Designing a minibinder for a helical face of an M1 aminopeptidase

The surface this binder covers is built from neighboring helices and a short stretch of loop. Alanines leave shallow spaces between larger hydrophobic side chains, including two tryptophans, and charged residues lie around them. It belongs to an M1 family aminopeptidase from Micrococcales, and the sequence may represent just one domain of the enzyme.

Target: MSPQRWADIWLNEGWATYAAHLWREHRGTTTAQAEFDAVMAVPADDEFWDVVVADPGAEHLFADAVYDRGAATLHALRTKIGDEAFFALAKQWVARHDDGTASTADFEALAEEVAGQDLGHFFDVWVRTPGKPTDW

The starting design is a helical minibinder of 64 residues: MKVSELFKEAESDELTAIVYLYVRKEFSKYKNHPKYPELMELLREGVKTGDFKVLDDFIEKYFN

Predicted starting complex, target first:
């Protein structure tokens, strides 16, 4: 798998992980916030935060950070843009990318379109920069 | 497990999208199966039509 395809693994794996959280929330067995809080409980100096999920490199391709930070990114986005915009985004993402061709840039552009706001700093902090996010 | 039962619990287009993303991940374990392309096509058609009987029958026939 090429480095460019690695850049987008977090998106598919993050959505898969987060969709499971959302489905369990719908069924009443957990909340998406509880799963997010568990990720944010990982200390800032933990190697979990060293991976740039949109550029993980071969050695981190299957690290917990790709899956769990990816899901946390989606939840943080939900809290930033609100439930109505977030779930509209999920619906449109599925509808526009049912053929499986999608990049991080495509998702970022759609999120900005649906939310009506600039999300460049959000995505920089969460998916393009190492370190535990503190402000997004 | 019947995929149609999961989609029946989805009461909105938004929840349907969430179930689709979840099921797509579950199906990825079959990515090397010769019937995987048709499996994914039937999943997408079910989401478009709201009818998952063909998909359920296909899973029963080729993945059990």
């Amino acid at each position: 798998m090429s480095p460019q395809r690695w850049a987008d693994i977090w998106l598919n794996e993050g959505w898969a992980t987060y969709a499971a959280h959302l489905w369990r929330e719908h069924r009443g067995t957990t909340t998406a916030q509880a799963e997010f809080d568990a990720v944010m409980a990982v200390p800032a100096d933990d190697e979990f935060w060293d991976v740039v999920v949109a550029d993980p490199g071969a050695e981190h391709l299957f690290a917990d950070a790709v899956y769990d930070r990816g899901a946390a990114t989606l939840h943080a986005l939900r809290t930033k843009i609100g439930d109505e915009a977030f779930f509209a985004l999920a619906k449109q993402w599925v509808a526009r990318h049912d053929d499986g061709t999608a990049s991080t840039a495509d998702f970022e552009a759609l999120a900005e379109e649906v939310a009506g706001q600039d999300l460049g700093h959000f995505f920089d902090v969460w998916v393009r920069t190492p370190g535990k996010p503190t402000d997004w | 497990m019947k995929v149609s039962e999961l989609f029946k619990e989805a009461e909105s287009d938004e929840l349907t999208a969430i179930v689709y993303l979840y099921v797509r991940k579950e199906f990825s374990k079959y990515k090397n199966h010769p019937k995987y392309p048709e499996l994914m096509e039937l999943l997408r058609e079910g989401v478009k039509t709201g009818d998952f009987k063909v998909l359920d029958d296909f899973i029963e026939k080729y993945f059990n």

All structures and binding outcomes here come from computational prediction, not from measurement. Each mutant is made from the baseline, meaning the best design so far, and is compared with it. Substitutions always refer to the binder.

1. With L6F and Y22H, predicted affinity falls. In the baseline, the binder's Leu6 rests against target Trp23, and its Tyr22 against target Ala20. The mutant has no reliable modelled pose, so its new contacts are unknown. Phenylalanine may be too bulky beside the tryptophan, or polar histidine may be a poor partner for an alanine methyl group. Neither substitution is kept.

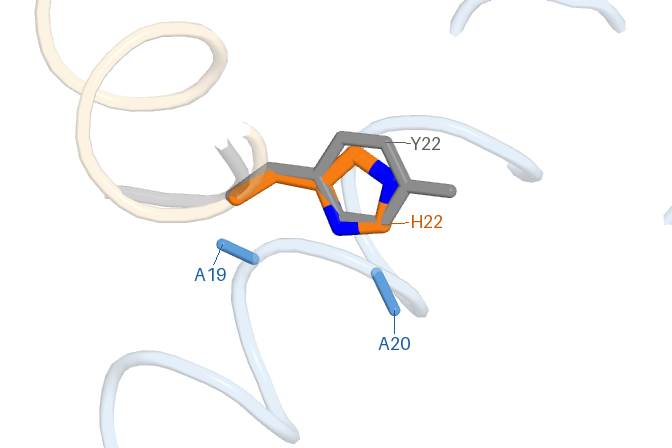
Y22H near target Ala19 and Ala20, with the old side chain in gray, the new one in orange and target residues in blue. Throughout, dashed lines are the polar contacts of just the one model drawn; only those that persist from model to model count as bonds in the text.

2. S12D and A17K rank far worse. The binder's Ser12 is a loop residue with no consistent target contact, while its Ala17 fits against target Lys91 and Val94. The model cannot place this mutant with confidence. A long, positive side chain next to the target's own lysine is a plausible cause, although the new aspartate could also disturb the loop.

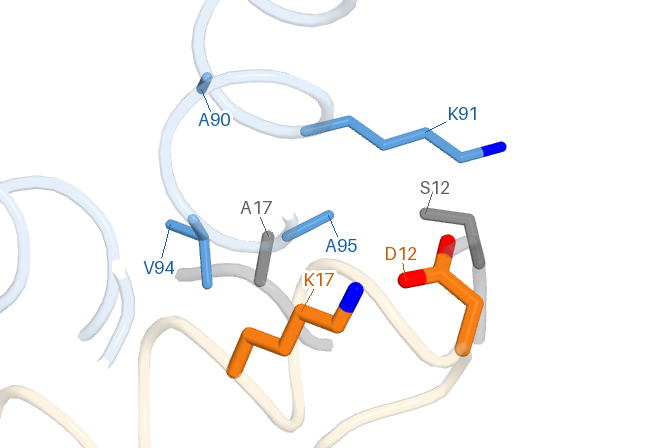
A17K and S12D, with target Ala90, Lys91, Val94 and Ala95.

3. Y20E together with K25R is computed to be unfavorable. On the binder's second helix, Tyr20 covers target Val94, and Lys25 lies against target Ala16 while forming a salt bridge with target Glu13. Glutamate puts a charge where a ring met a hydrophobic side chain, and arginine keeps the positive charge but changes its shape. Either might matter, and no dependable pose emerges to tell them apart.

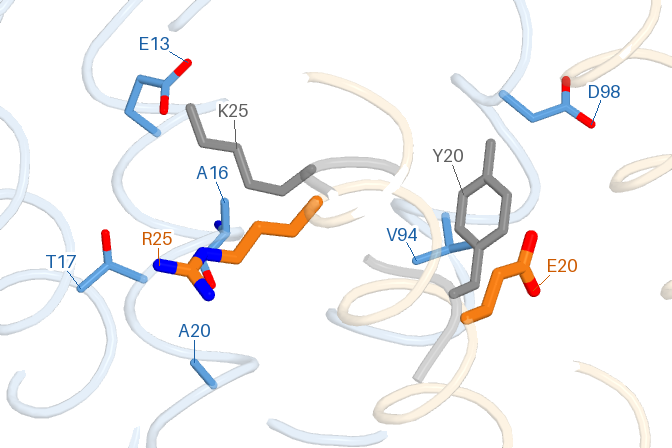
K25R and Y20E, with target Glu13, Ala16, Val94 and Asp98.

4. L6I and E14R leave predicted affinity about the same. Binder Ile6 touches target Trp23 as the leucine did, and binder Arg14 leans on target Phe87 as the glutamate did. Tolerating a charge reversal suggests that the contact at position 14 depends little on the sign of the charge. The baseline stays.

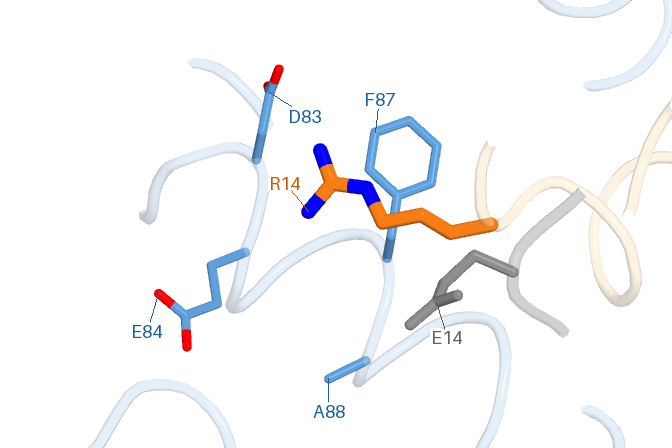
E14R, with target Asp83, Glu84, Phe87 and Ala88.

5. The mutant carrying E14V and I18L is expected to be a much weaker binder. The binder's Ile18 sits among target Ala19, Leu22 and Phe87, and its Glu14 also meets that phenylalanine. Leucine is the same size as isoleucine but branches farther from the backbone, which could spoil a close fit. Valine at 14 is less polar and less helix-friendly than glutamate. With the pose uncertain, both explanations remain open.

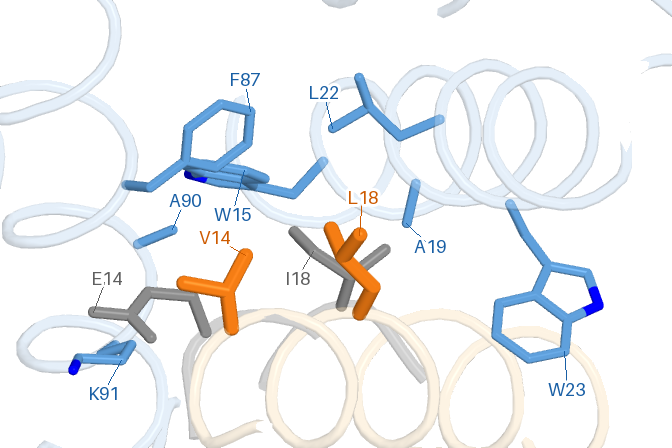
I18L and E14V, with target Ala19, Leu22, Trp23 and Phe87.

6. E9Q and K48R make no appreciable difference to the ranking. Binder Gln9 still lies against target Trp23 but lacks the glutamate's salt bridge to target Arg27. Binder Arg48 makes no lasting contact, whereas the lysine paired with target Asp98. Both bridges seem dispensable here, perhaps because water competes well for exposed charges. Neither change is adopted.

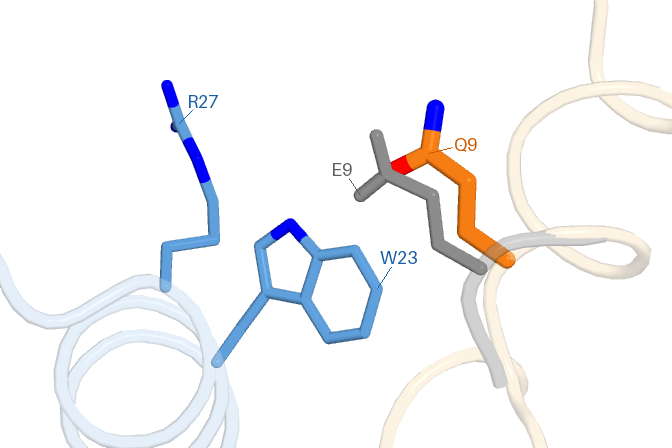
E9Q, with target Trp23 and Arg27.

7. Predicted affinity is lower with Y20L and K25M. Both new side chains are hydrophobic and could in principle cover target Val94 and Ala16, as the binder's Tyr20 and Lys25 do. However, leucine lacks the broad ring and hydroxyl, and methionine cannot pair with target Glu13. The model settles on no trustworthy arrangement, so the cost of each loss is unknown.

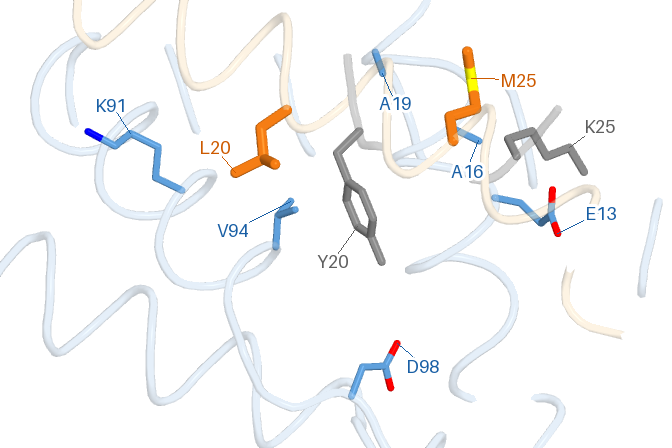
Y20L and K25M, with target Glu13, Ala16, Val94 and Asp98.

8. For L6I with V19A, predicted affinity rises. Both binder positions touch target Trp23 before and after. Elsewhere, binder Glu9 gains a backbone hydrogen bond with target His26, while binder Ile18 loses target Ala19 and binder Lys25 loses its bridge to target Glu13. Since L6I was part of a neutral pair in mutant 4, V19A is the likelier contributor, though it is not tested alone. A smaller side chain may let the helix settle more comfortably against the tryptophan. This mutant becomes the baseline.

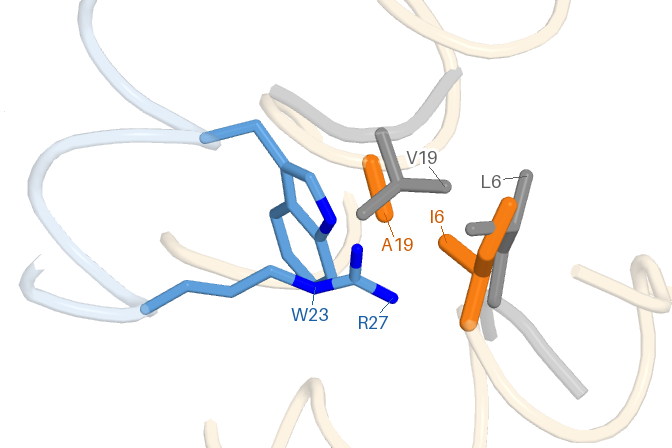
L6I and V19A, with target Trp23 and Arg27.

9. L15E and K25L are computed to be strongly unfavorable. In the new baseline, the binder's Leu15 lies against target His26, and its Lys25 touches target Ala16 without a salt bridge. The mutant yields no credible pose. Burying a glutamate in place of the leucine could be costly, and a branched leucine may fit poorly where the flexible lysine lay.

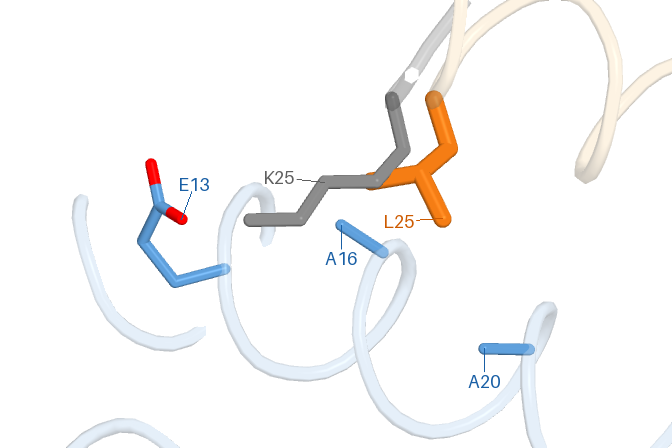
K25L, with target Glu13, Ala16 and Ala20.

10. With L21E and R24L, predicted affinity falls sharply. The binder's Leu21 nestles against target Trp15 and Val94, and its Arg24 donates a hydrogen bond to the backbone of target Asp98. The mutant's placement is unresolved, but the chemistry looks mismatched at both sites. A charge enters a hydrophobic patch, and the leucine side chain has no hydrogen bond to offer the loop.

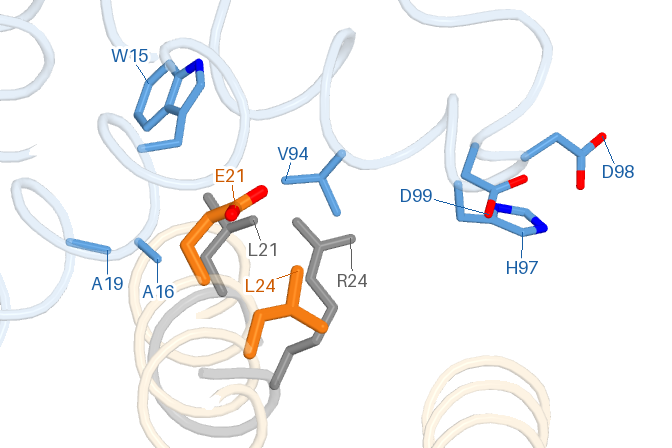
L21E and R24L, with target Trp15, Val94 and Asp98.

11. Y22V plus E41S ranks better. The binder's Tyr22 touched target Ala20 and Trp23, whereas Val22 touches target Ala19 and Trp23. Binder Val22 is not the only newcomer at target Ala19: binder Ile18 and Leu21 also gain it, and binder Glu9 now packs against target His26. Position 41, on the third helix, has no regular target contact in either form. Removing the large ring plausibly lets the second helix sit closer, although an indirect effect of the serine cannot be excluded. Both substitutions carry forward.

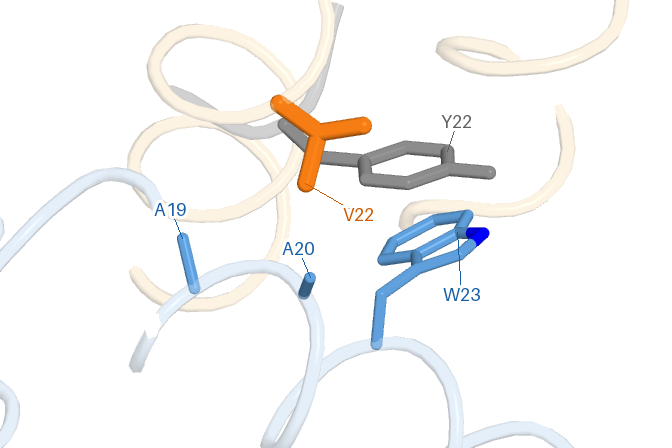
Y22V, with target Ala19, Ala20 and Trp23.

12. Predicted affinity is higher with A17V and I18V. Binder Val17 keeps target Lys91 and trades target Val94 for Ala90. Binder Val18 keeps target Ala19 and Leu22 and adds Trp23. The binder also gains a hydrogen bond from Glu9 to target His26 and a salt bridge from Arg44 to target Asp98. It gives up Asp13's packing against target Lys91 and Tyr20's hydrogen bond to the backbone of target Asp98. Growing one side chain while trimming its neighbor may match the surface's contours better. The pair enters the baseline.

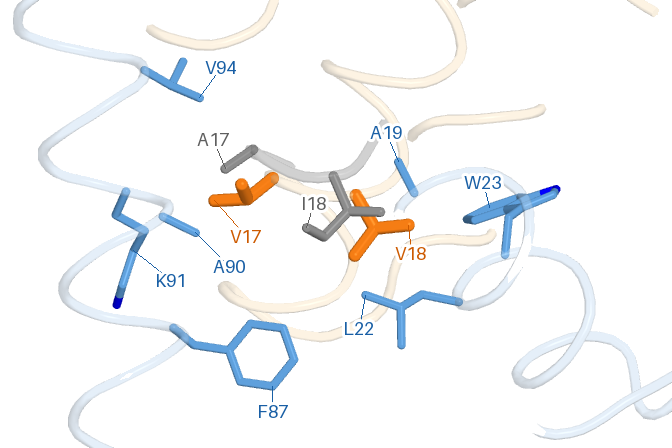
I18V and A17V, with target Ala19, Leu22, Trp23, Ala90 and Lys91.

13. E14D and K61E leave predicted affinity essentially unchanged. Binder Asp14 stays against target Phe87 and adds a salt bridge to target Lys91, while position 61 makes no stable target contact before or after. Binder Glu9 gains a backbone hydrogen bond with target His26, and binder Arg44 stops packing against target Asp98. The extra salt bridge brings no evident net gain, and the baseline stands.

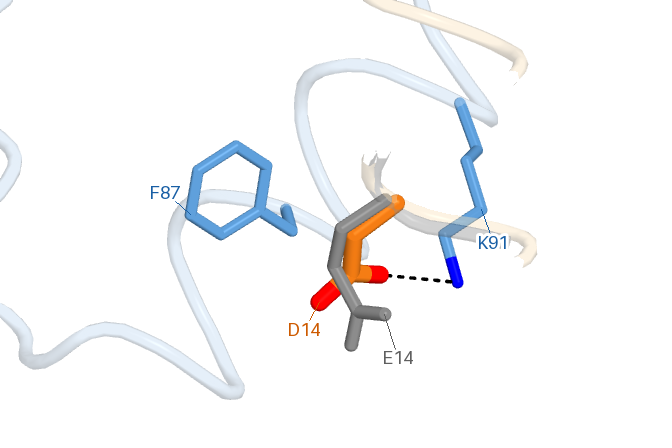
E14D, with target Phe87 and Lys91.

14. Combining E14D with V22Y ranks worse. Binder Asp14 again bridges to target Lys91. Binder Tyr22 keeps target Trp23 but touches Ala20 in place of Ala19. The binder's Leu21 also loses target Ala19, though its Val17 gains target Val94. Because E14D belonged to a neutral pair in mutant 13, suspicion falls on the tyrosine.

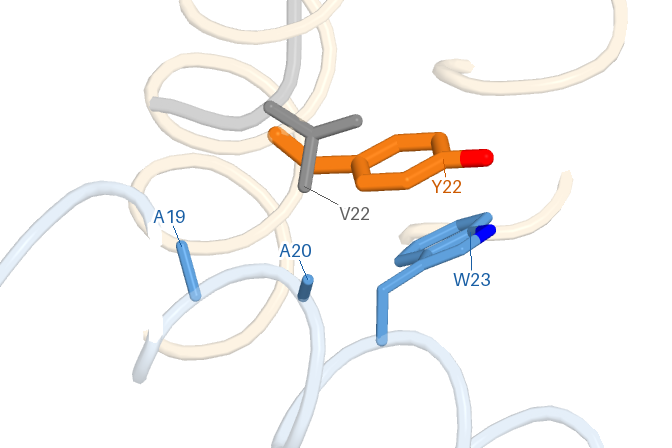
V22Y, with target Ala19, Ala20 and Trp23.

15. V22Y with L55A is expected to give a weaker binder. Binder Tyr22 again sits on target Ala20 and Trp23, and the binder's Val18 and Leu21 both lose target Ala19. Binder Lys25 gains target Ala20 but loses the bridge to target Glu13 that it has in this baseline. The pattern fits a ring propping the helix away from the surface. Position 55 has no persistent target contact, but shrinking it could affect the binder's own fold.

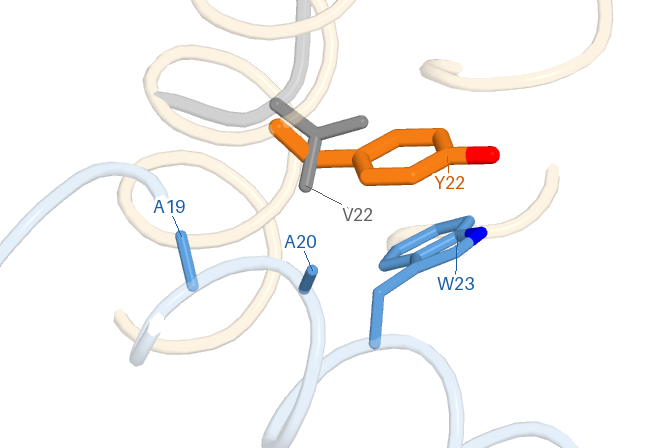
V22Y, shown beside target Ala19, Ala20 and Trp23.

16. Predicted affinity is far lower with V22Y and K48R. Binder Tyr22 once more exchanges target Ala19 for Ala20, and position 48 holds no steady contact as either lysine or arginine. The binder loses packing between Leu21 and target Ala19, Glu9 and target His26, and Ala10 and target Trp23. Tyrosine is the common factor in these declines, although the contacts do not clearly explain why this one is so large.

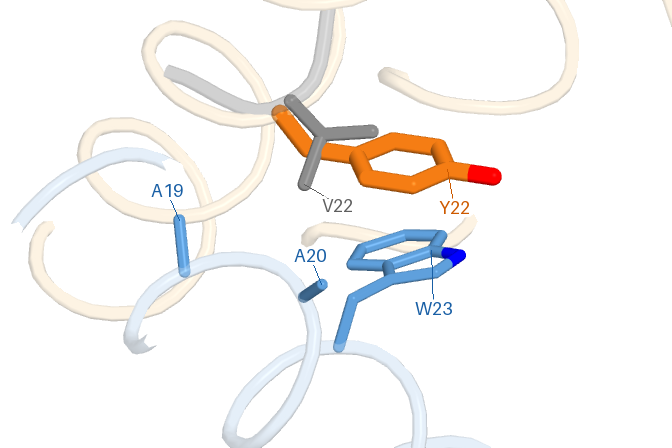
V22Y, with the target's Ala19, Ala20 and Trp23 drawn.

The best design overall is mutant 12, which carries L6I, A17V, I18V, V19A, Y22V and E41S. Its modelled interface is confident, and it ranks far better than the starting design.

Final design: MKVSEIFKEAESDELTVVAYLVVRKEFSKYKNHPKYPELMSLLREGVKTGDFKVLDDFIEKYFN

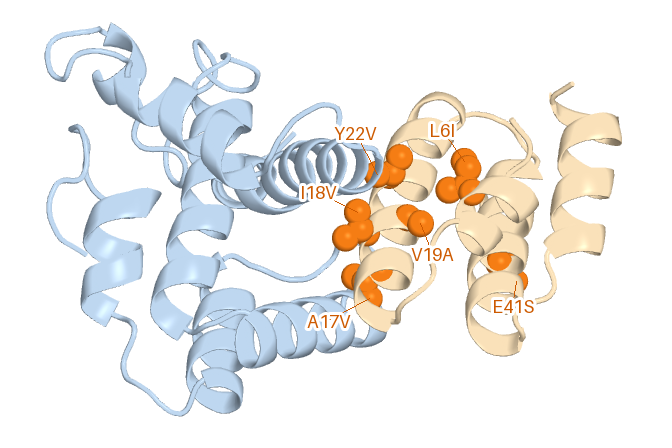
The final complex, with the target in pale blue, the binder in pale orange and side chains that differ from the start as orange spheres.

For this target, the predictions favor a helix with compact hydrophobic side chains at the center of the interface. On the binder, that means Val17 against target Ala90 and Lys91, Val18 and Val22 against target Ala19 and Trp23, and Ala19 against that same tryptophan. Binder Ile6, Glu9 and Ala10 also surround target Trp23. Larger hydrophobic residues suit the flanks: binder Leu15 on target His26, Tyr20 on target Val94, and Leu21 on target Trp15, Ala19 and Val94.

At the edges, the favored design places binder Arg24 and Arg44 by target Asp98, and binder Asp13 by target Lys91. Binder Lys25, facing target Glu13 and Ala16, is worth keeping, since every mutant replacing it ranks worse. Binder position 14 accepts either charge, and adding or removing peripheral salt bridges shows little predicted effect in itself.

The predictions argue most consistently against tyrosine at binder position 22. They also caution against charges at binder positions 15, 17, 20 and 21, and against leucine at 18, though each of these appears only alongside a second substitution.